# Designing a minibinder for a DUF6978 family protein

The target is a DUF6978 family protein from Schleiferilactobacillus harbinensis.

Target sequence: MNGAQYILHSYQGRRASKYSIHLRFSETHLYLIRLCINGSRHHNLDGTVVGVNDLHVYKHHEDTGDIESYAYSLDATPFSDIQGLSEALDKFMEYTINH

Starting binder: MSDSKKAMQFAFDEIKRIIDNVKPDESPFFITLYFDDSAYAEGIFVKGDRIIRVRYLAKNGKVIKLN

A model of the two together, with the target as the first chain:
């Protein structure tokens, strides 16, 4: 679709150490990718559990209409050593533009 | 770079500029940008009970604040 609209959302909590960034479609509100720092633990469908610092990648299954999310730990990602929302946004932009 | 990637780059640059100007005592806050292939963006900045809404259009390599 030409002219598709997106939402880029960033949040910083009361403490600067708690923040999140996500990208989603504006019309459907379907998520594409979400970074969470000091959020919640996440249980993946394959039984893995990731901690409060994670990267969620969303896959949209056209044949079933289902949306599958998968959370990754940040250890092997560009987000493993970020210091605050501003730096996280830089890394998030680089990650999303390259994908 | 495609037009959608240019709009995405603009949205990230605008969010980052807003975040870099947030004072240390201005938490919590949200910044939400809507953007498309036409390089339109709308930012909503919430601090406490104040809501600041800004709109942008990127045209000819320039960013124009609409409000």
């Amino acid at each position: 679709m030409n002219g598709a609209q997106y939402i880029l959302h960033s949040y910083q909590g009361r403490r600067a150490s708690k923040y999140s960034i996500h990208l989603r479609f504006s019309e459907t509100h379907l998520y594409l990718i979400r970074l969470c720092i000091n959020g919640s633990r996440h249980h993946n469908l394959d039984g893995t559990v990731v901690g409060v610092n994670d990267l969620h990648v969303y896959k949209h299954h056209e044949d079933t209409g289902d949306i599958e999310s998968y959370a990754y730990s940040l250890d092997a990602t560009p987000f493993s050593d970020i210091q605050g929302l501003s730096e996280a946004l830089d890394k998030f932009m680089e990650y999303t533009i390259n994908h | 770079m495609s037009d959608s990637k240019k709009a995405m780059q603009f949205a990230f640059d605008e969010i980052k500029r807003i975040i870099d100007n947030v004072k240390p005592d201005e938490s919590p806050f949200f910044i939400t940008l809507y953007f498309d292939d036409s390089a339109y963006a709308e930012g909503i900045f919430v601090k406490g009970d104040r809501i600041i809404r800004v709109r942008y259009l990127a045209k000819n390599g320039k960013v124009i604040k609409l409000n």

Every structure and every effect on binding described here is a computational prediction, not a measurement.

1. F12M, K16M, I19T and F29M together make predicted affinity fall steeply. In the parent, here the starting design, binder Phe12, Ile19 and Phe29 cover hydrophobic target residues including Leu8, Leu85 and Leu89, while binder Lys16 forms a salt bridge with target Asp90. The variant cannot be placed reliably on the target, and no single replacement can be blamed.

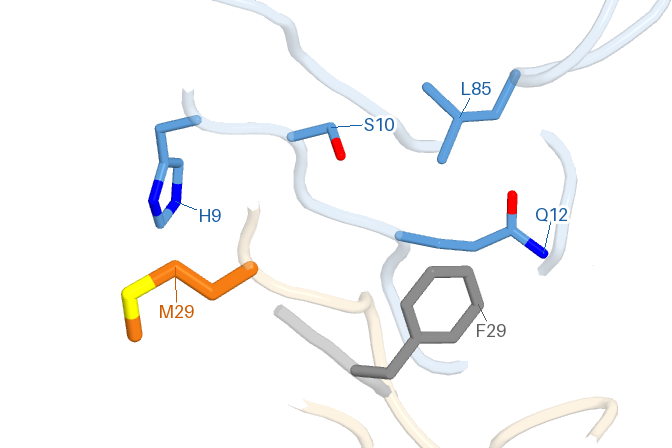
F29M overlaid on the parent's pose near target Gln12 and Leu85, with the old side chain gray, the new one orange and target residues blue. Each close-up shows one of several predicted models, with close polar atoms joined by dashes; the text counts only contacts that most of the models share.

2. F29N alone ranks worse. Phe29, on the binder's first strand, pairs its backbone with target Gln12 and rests against Gln12 and Leu85. A small polar side chain probably covers that leucine poorly, though the variant's position is too uncertain to confirm this.

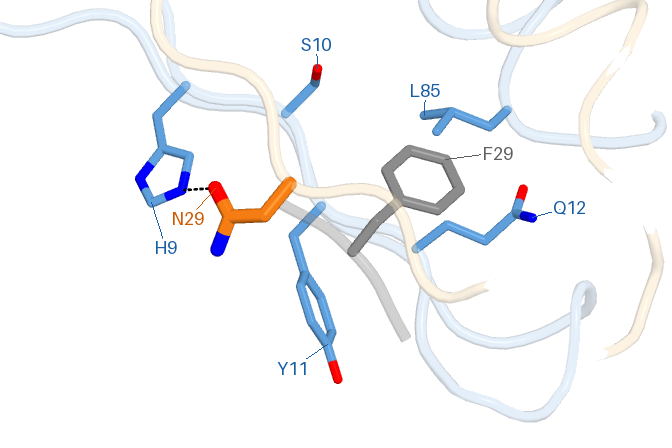
F29N beside target Ser10, Gln12 and Leu85.

3. F12W is strongly disfavored by the calculation. From the binder's first helix, Phe12 reaches among target Leu8, Leu89, Phe92 and Met93. No dependable binding arrangement emerges with tryptophan, whose double ring may be too large for this space.

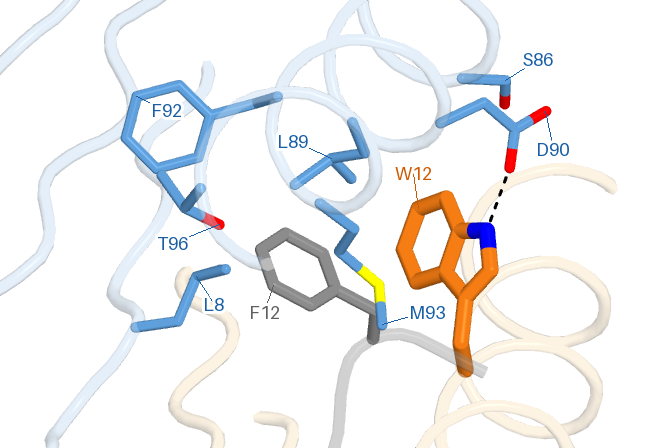
F12W among target Leu8, Leu89, Phe92 and Met93.

4. With S27L, F29W, D36G and A39G, predicted affinity rises, and this variant becomes the parent. Binder Leu27 keeps the loop's contact with target Arg14, adds a backbone hydrogen bond to it and also meets Gln12. Binder Trp29 retains the phenylalanine's contacts and reaches target Ser10. Binder Gly36 largely gives up target Gln5, while position 39 has no lasting contact before or after. The extra packing may explain the gain, but no replacement is tested alone.

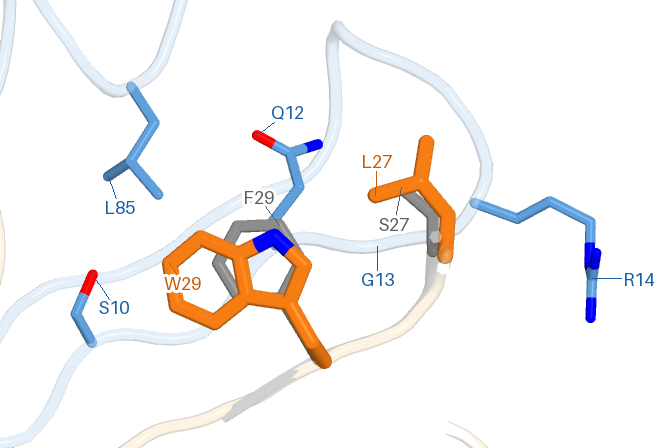
F29W and S27L near target Ser10, Gln12, Arg14 and Leu85.

5. K16S, T32V and F35V are predicted to impair binding severely, leaving no trustworthy complex. They remove the charge that pairs with target Asp90, the hydroxyl available to bond with target His9, and the ring lying against target Tyr6, Leu8 and Leu23. Any of these losses could matter.

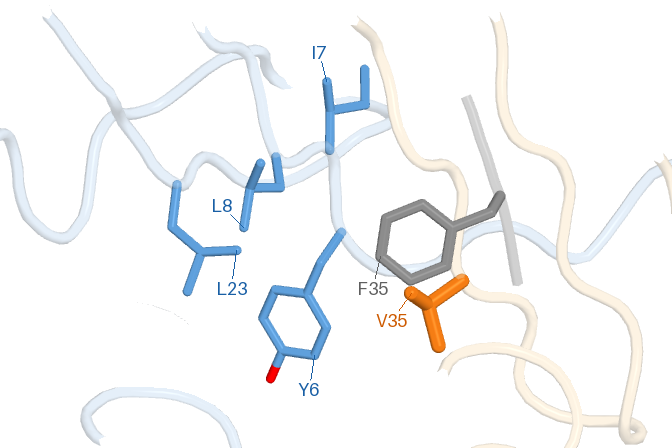
F35V near target Tyr6, Leu8 and Leu23.

6. The variant with K5R, A11S and G36A ranks far worse and has no reliable placement. The parent's Lys5, Ala11 and Gly36 only graze the target, so contacts do not explain the drop. One possibility is that the loop needs glycine's backbone freedom, although the starting design manages with aspartate there.

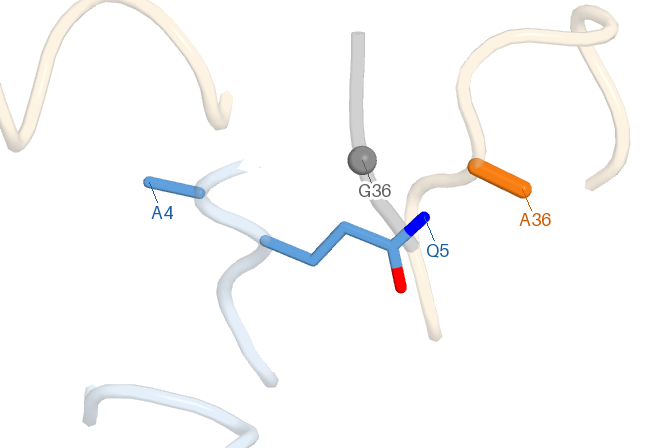
G36A beside target Ala4 and Gln5.

7. Combining A11W, L27W, W29S and G36L sends predicted affinity sharply down. Binder position 29 loses the ring that meets target Ser10, Gln12 and Leu85, while the other three positions gain bulk. Lost packing and crowding are both plausible, but the modelled complex is too uncertain to distinguish them.

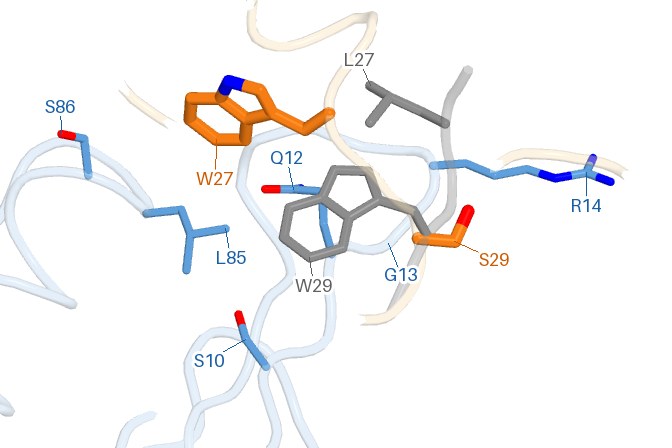
W29S and L27W near target Gln12, Arg14 and Leu85.

8. K16T, P28F, Y34H and F35I are heavily disfavored by the calculation. The parent's residues contact target Asp90, Gly13, Ile7 and the patch around Tyr6, respectively, and where the variant sits is unresolved. As in variant 5, binder Lys16 and Phe35 disappear together, so their contributions cannot be separated.

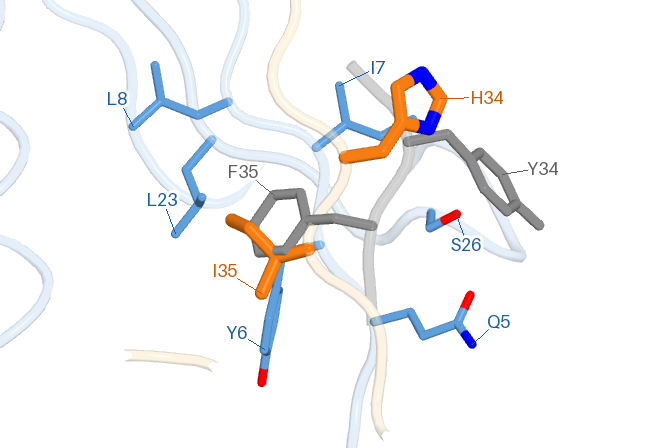
F35I and Y34H near target Tyr6, Ile7 and Leu23.

9. I15T, P28V and W29F rank far below the parent. Binder Thr15 keeps target Leu89 but loses Leu8 and Ser10, and binder Phe29 also lets go of Ser10. Binder Val28 meets target Arg14 instead of Gly13, while neighboring Leu27 loses its hold on that arginine. Removing proline may unsettle the loop, and threonine may weaken hydrophobic packing along the helix.

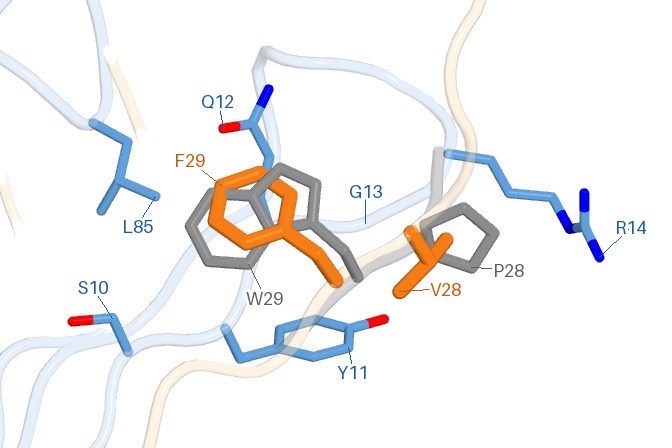
W29F and P28V near target Gln12, Gly13, Arg14 and Leu85.

10. F12L is predicted to improve binding and is carried forward. Of the phenylalanine's target partners, binder Leu12 keeps only Met93. Elsewhere, binder Met8, Leu27 and Pro28 gain contacts with target Met93, Ala16 and Tyr11, respectively, while binder Ile15 and Ile19 lose contacts with target leucines. Taken with F12W, this suggests that a smaller hydrophobic side chain lets the binder settle into a better overall fit.

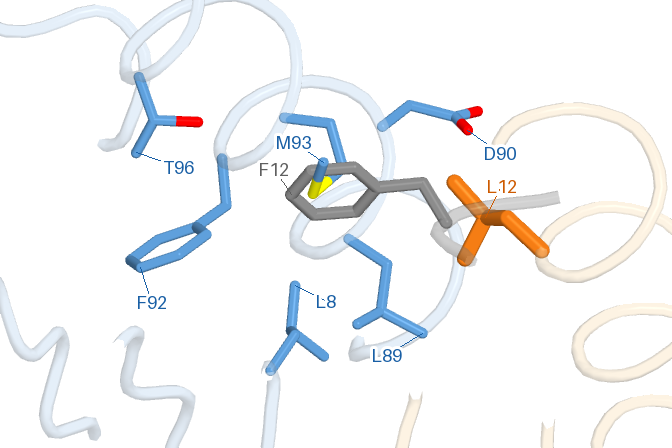
F12L among target Leu8, Leu89, Phe92 and Met93.

11. Y34L leaves predicted affinity essentially unchanged, so the parent stays. Binder Tyr34 lies against target Ile7, whereas leucine only brushes target Tyr6, Ile7 and Ser26. The ring at this strand position seems to contribute little.

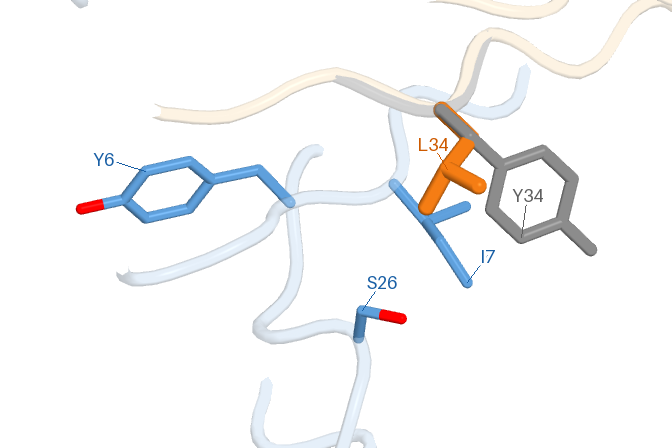
Y34L beside target Tyr6, Ile7 and Ser26.

12. With K5Q, K16L and I31V, predicted affinity falls. Binder position 5 remains peripheral. Binder Leu16 sits against target Ser86, Leu89 and Asp90 but cannot form the salt bridge. Binder Val31 keeps its backbone pairing with target Ser10, yet loses Leu89 and a hydrogen bond to His9. Either the missing charge or the shorter strand side chain could be responsible.

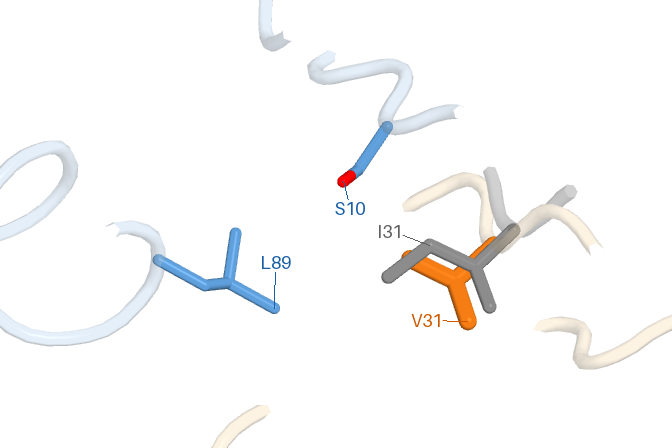
I31V near target Ser10 and Leu89.

13. W29F, Y34L and I64R are favored by the calculation, and all three pass into the new parent. Binder Phe29 holds target Gln12 and Leu85 as tryptophan did, while binder Leu34 makes only glancing contact and Arg64 has no stable target partner. Binder Ile19 regains target Leu85, but Ile31 loses its packing against target Ser10 and Leu89. These contacts offer no clear explanation for the gain. The result does suggest that W29F alone may not account for the drop in variant 9.

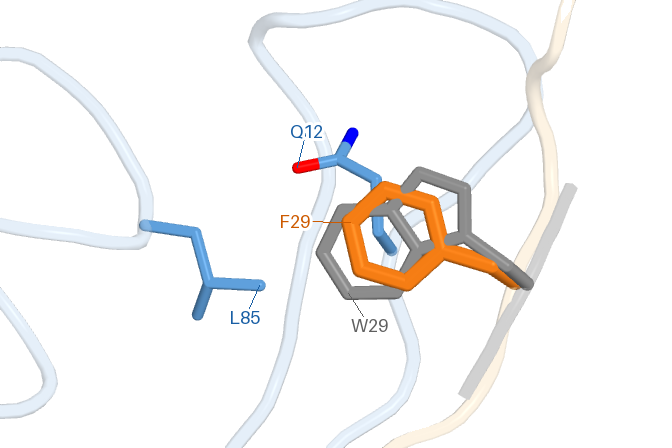
W29F beside target Gln12 and Leu85.

14. K16S, D20E, F29L and I31T rank worse. Binder Glu20 preserves the hydrogen bond to target Ser86, and binder Thr31 adds one to target Ser10. However, the salt bridge to target Asp90 disappears, binder Leu29 no longer covers target Gln12 and Leu85, and binder Leu33 loses its packing with target Leu8. The new hydrogen bond apparently cannot make up for these losses.

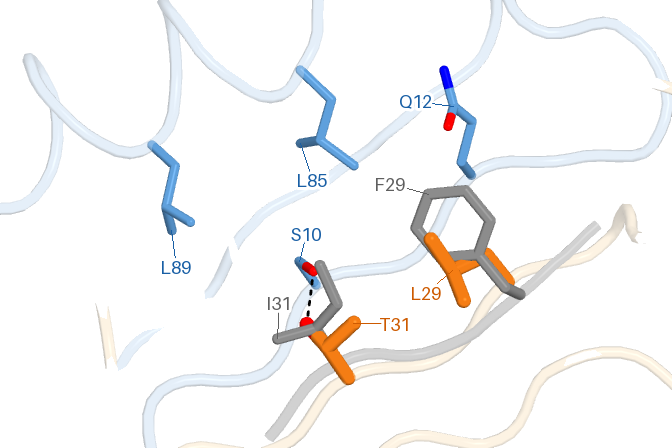
I31T and F29L near target Ser10, Gln12, Leu85 and Leu89.

15. K16G, L27I and L34I are predicted to impair binding. Glycine removes the salt bridge and may destabilize the helix, and binder Asp13 now lies close to target Asp90, where the two negative charges would repel. Binder Ile27 keeps target Gln12 and Arg14 but loses Ala16. On the strand, binder Ile34 picks up target Gln5, while Ile31 loses its hydrogen bond to target His9.

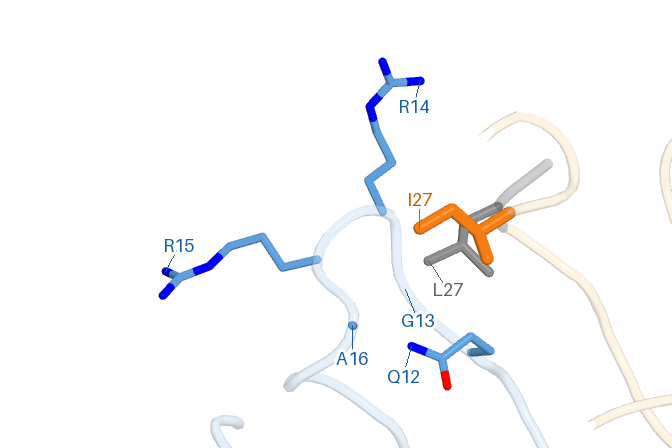
L27I near target Gln12, Arg14 and Ala16.

16. I19W, I31T, F35Y and D37N bring a large fall in predicted affinity. Binder Trp19 reaches target Ser10, Leu85 and Leu89, but its bulk may displace its neighbors: binder Asp20 loses its bond to target Ser86, and Phe29 loses target Leu85. Binder Thr31 and Asn37 lack the parent's hydrogen bonds to target His9 and Gly3, and binder Tyr35 no longer meets target Ile97. The losses are too widespread to assign to one replacement.

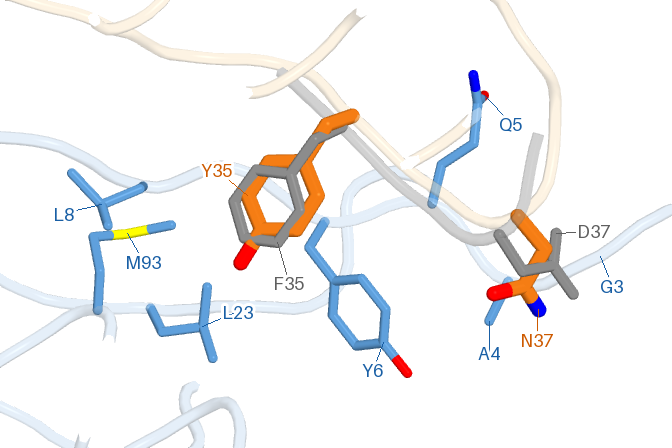
F35Y and D37N near target Gly3, Tyr6, Leu23 and Met93.

17. T32Y ranks about level with the parent and is not kept. The binder trades hydrogen bonds to target His9 for ring packing against it, while binder Ile31 and Leu33 gain contacts that include target Leu89 and Met93. The gains and losses appear to cancel.

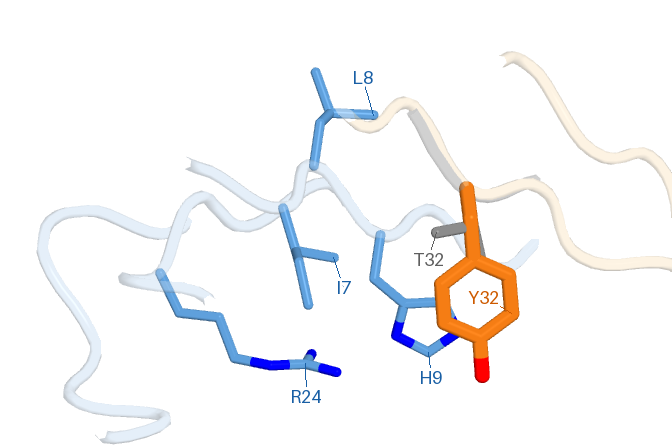
T32Y near target Ile7, His9 and Arg24.

The best design overall is variant 13, which ranks far above the start and has a confidently predicted interface. It carries F12L, S27L, Y34L, D36G, A39G and I64R, with position 29 back at its original phenylalanine.

Final binder: MSDSKKAMQFALDEIKRIIDNVKPDELPFFITLLFGDSGYAEGIFVKGDRIIRVRYLAKNGKVRKLN

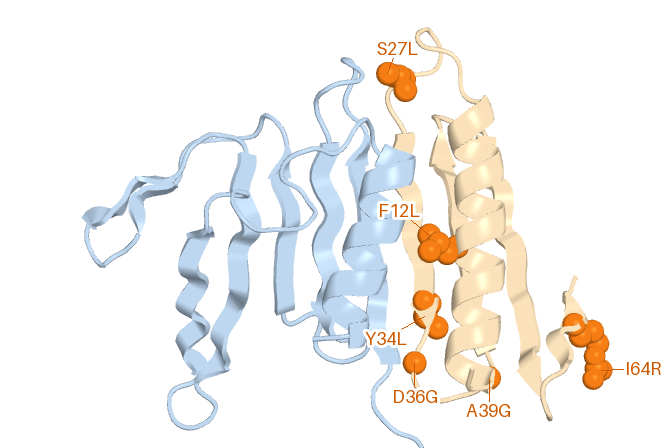
The final complex, with the target pale blue, the binder pale orange and side chains that differ from the start as orange spheres.

For this target, the predictions favor a binder strand whose residues 29, 31, 33 and 35 pair backbone to backbone with target Gln12, Ser10, Leu8 and Tyr6. The better designs have an aromatic ring at each end: phenylalanine or tryptophan at 29 over target Leu85, and phenylalanine at 35 against target Tyr6 and Leu23. They also keep isoleucine at 31, though positions 31 and 35 change only in combinations. Binder position 32 tolerates threonine or tyrosine, and 34 tyrosine or leucine.

On the binder's helix, the calculation prefers leucine at 12 beside target Met93. Combined replacements lend less direct support to binder Lys16 opposite target Asp90, Ile19 against target Leu85, an acidic residue at 20 bonding to target Ser86, and a Leu27–Pro28 loop along target residues 11 to 16. The predictions argue against tryptophan at 12 and a small polar residue at 29 and, more tentatively, against removing the positive charge at 16 or the phenylalanine at 35.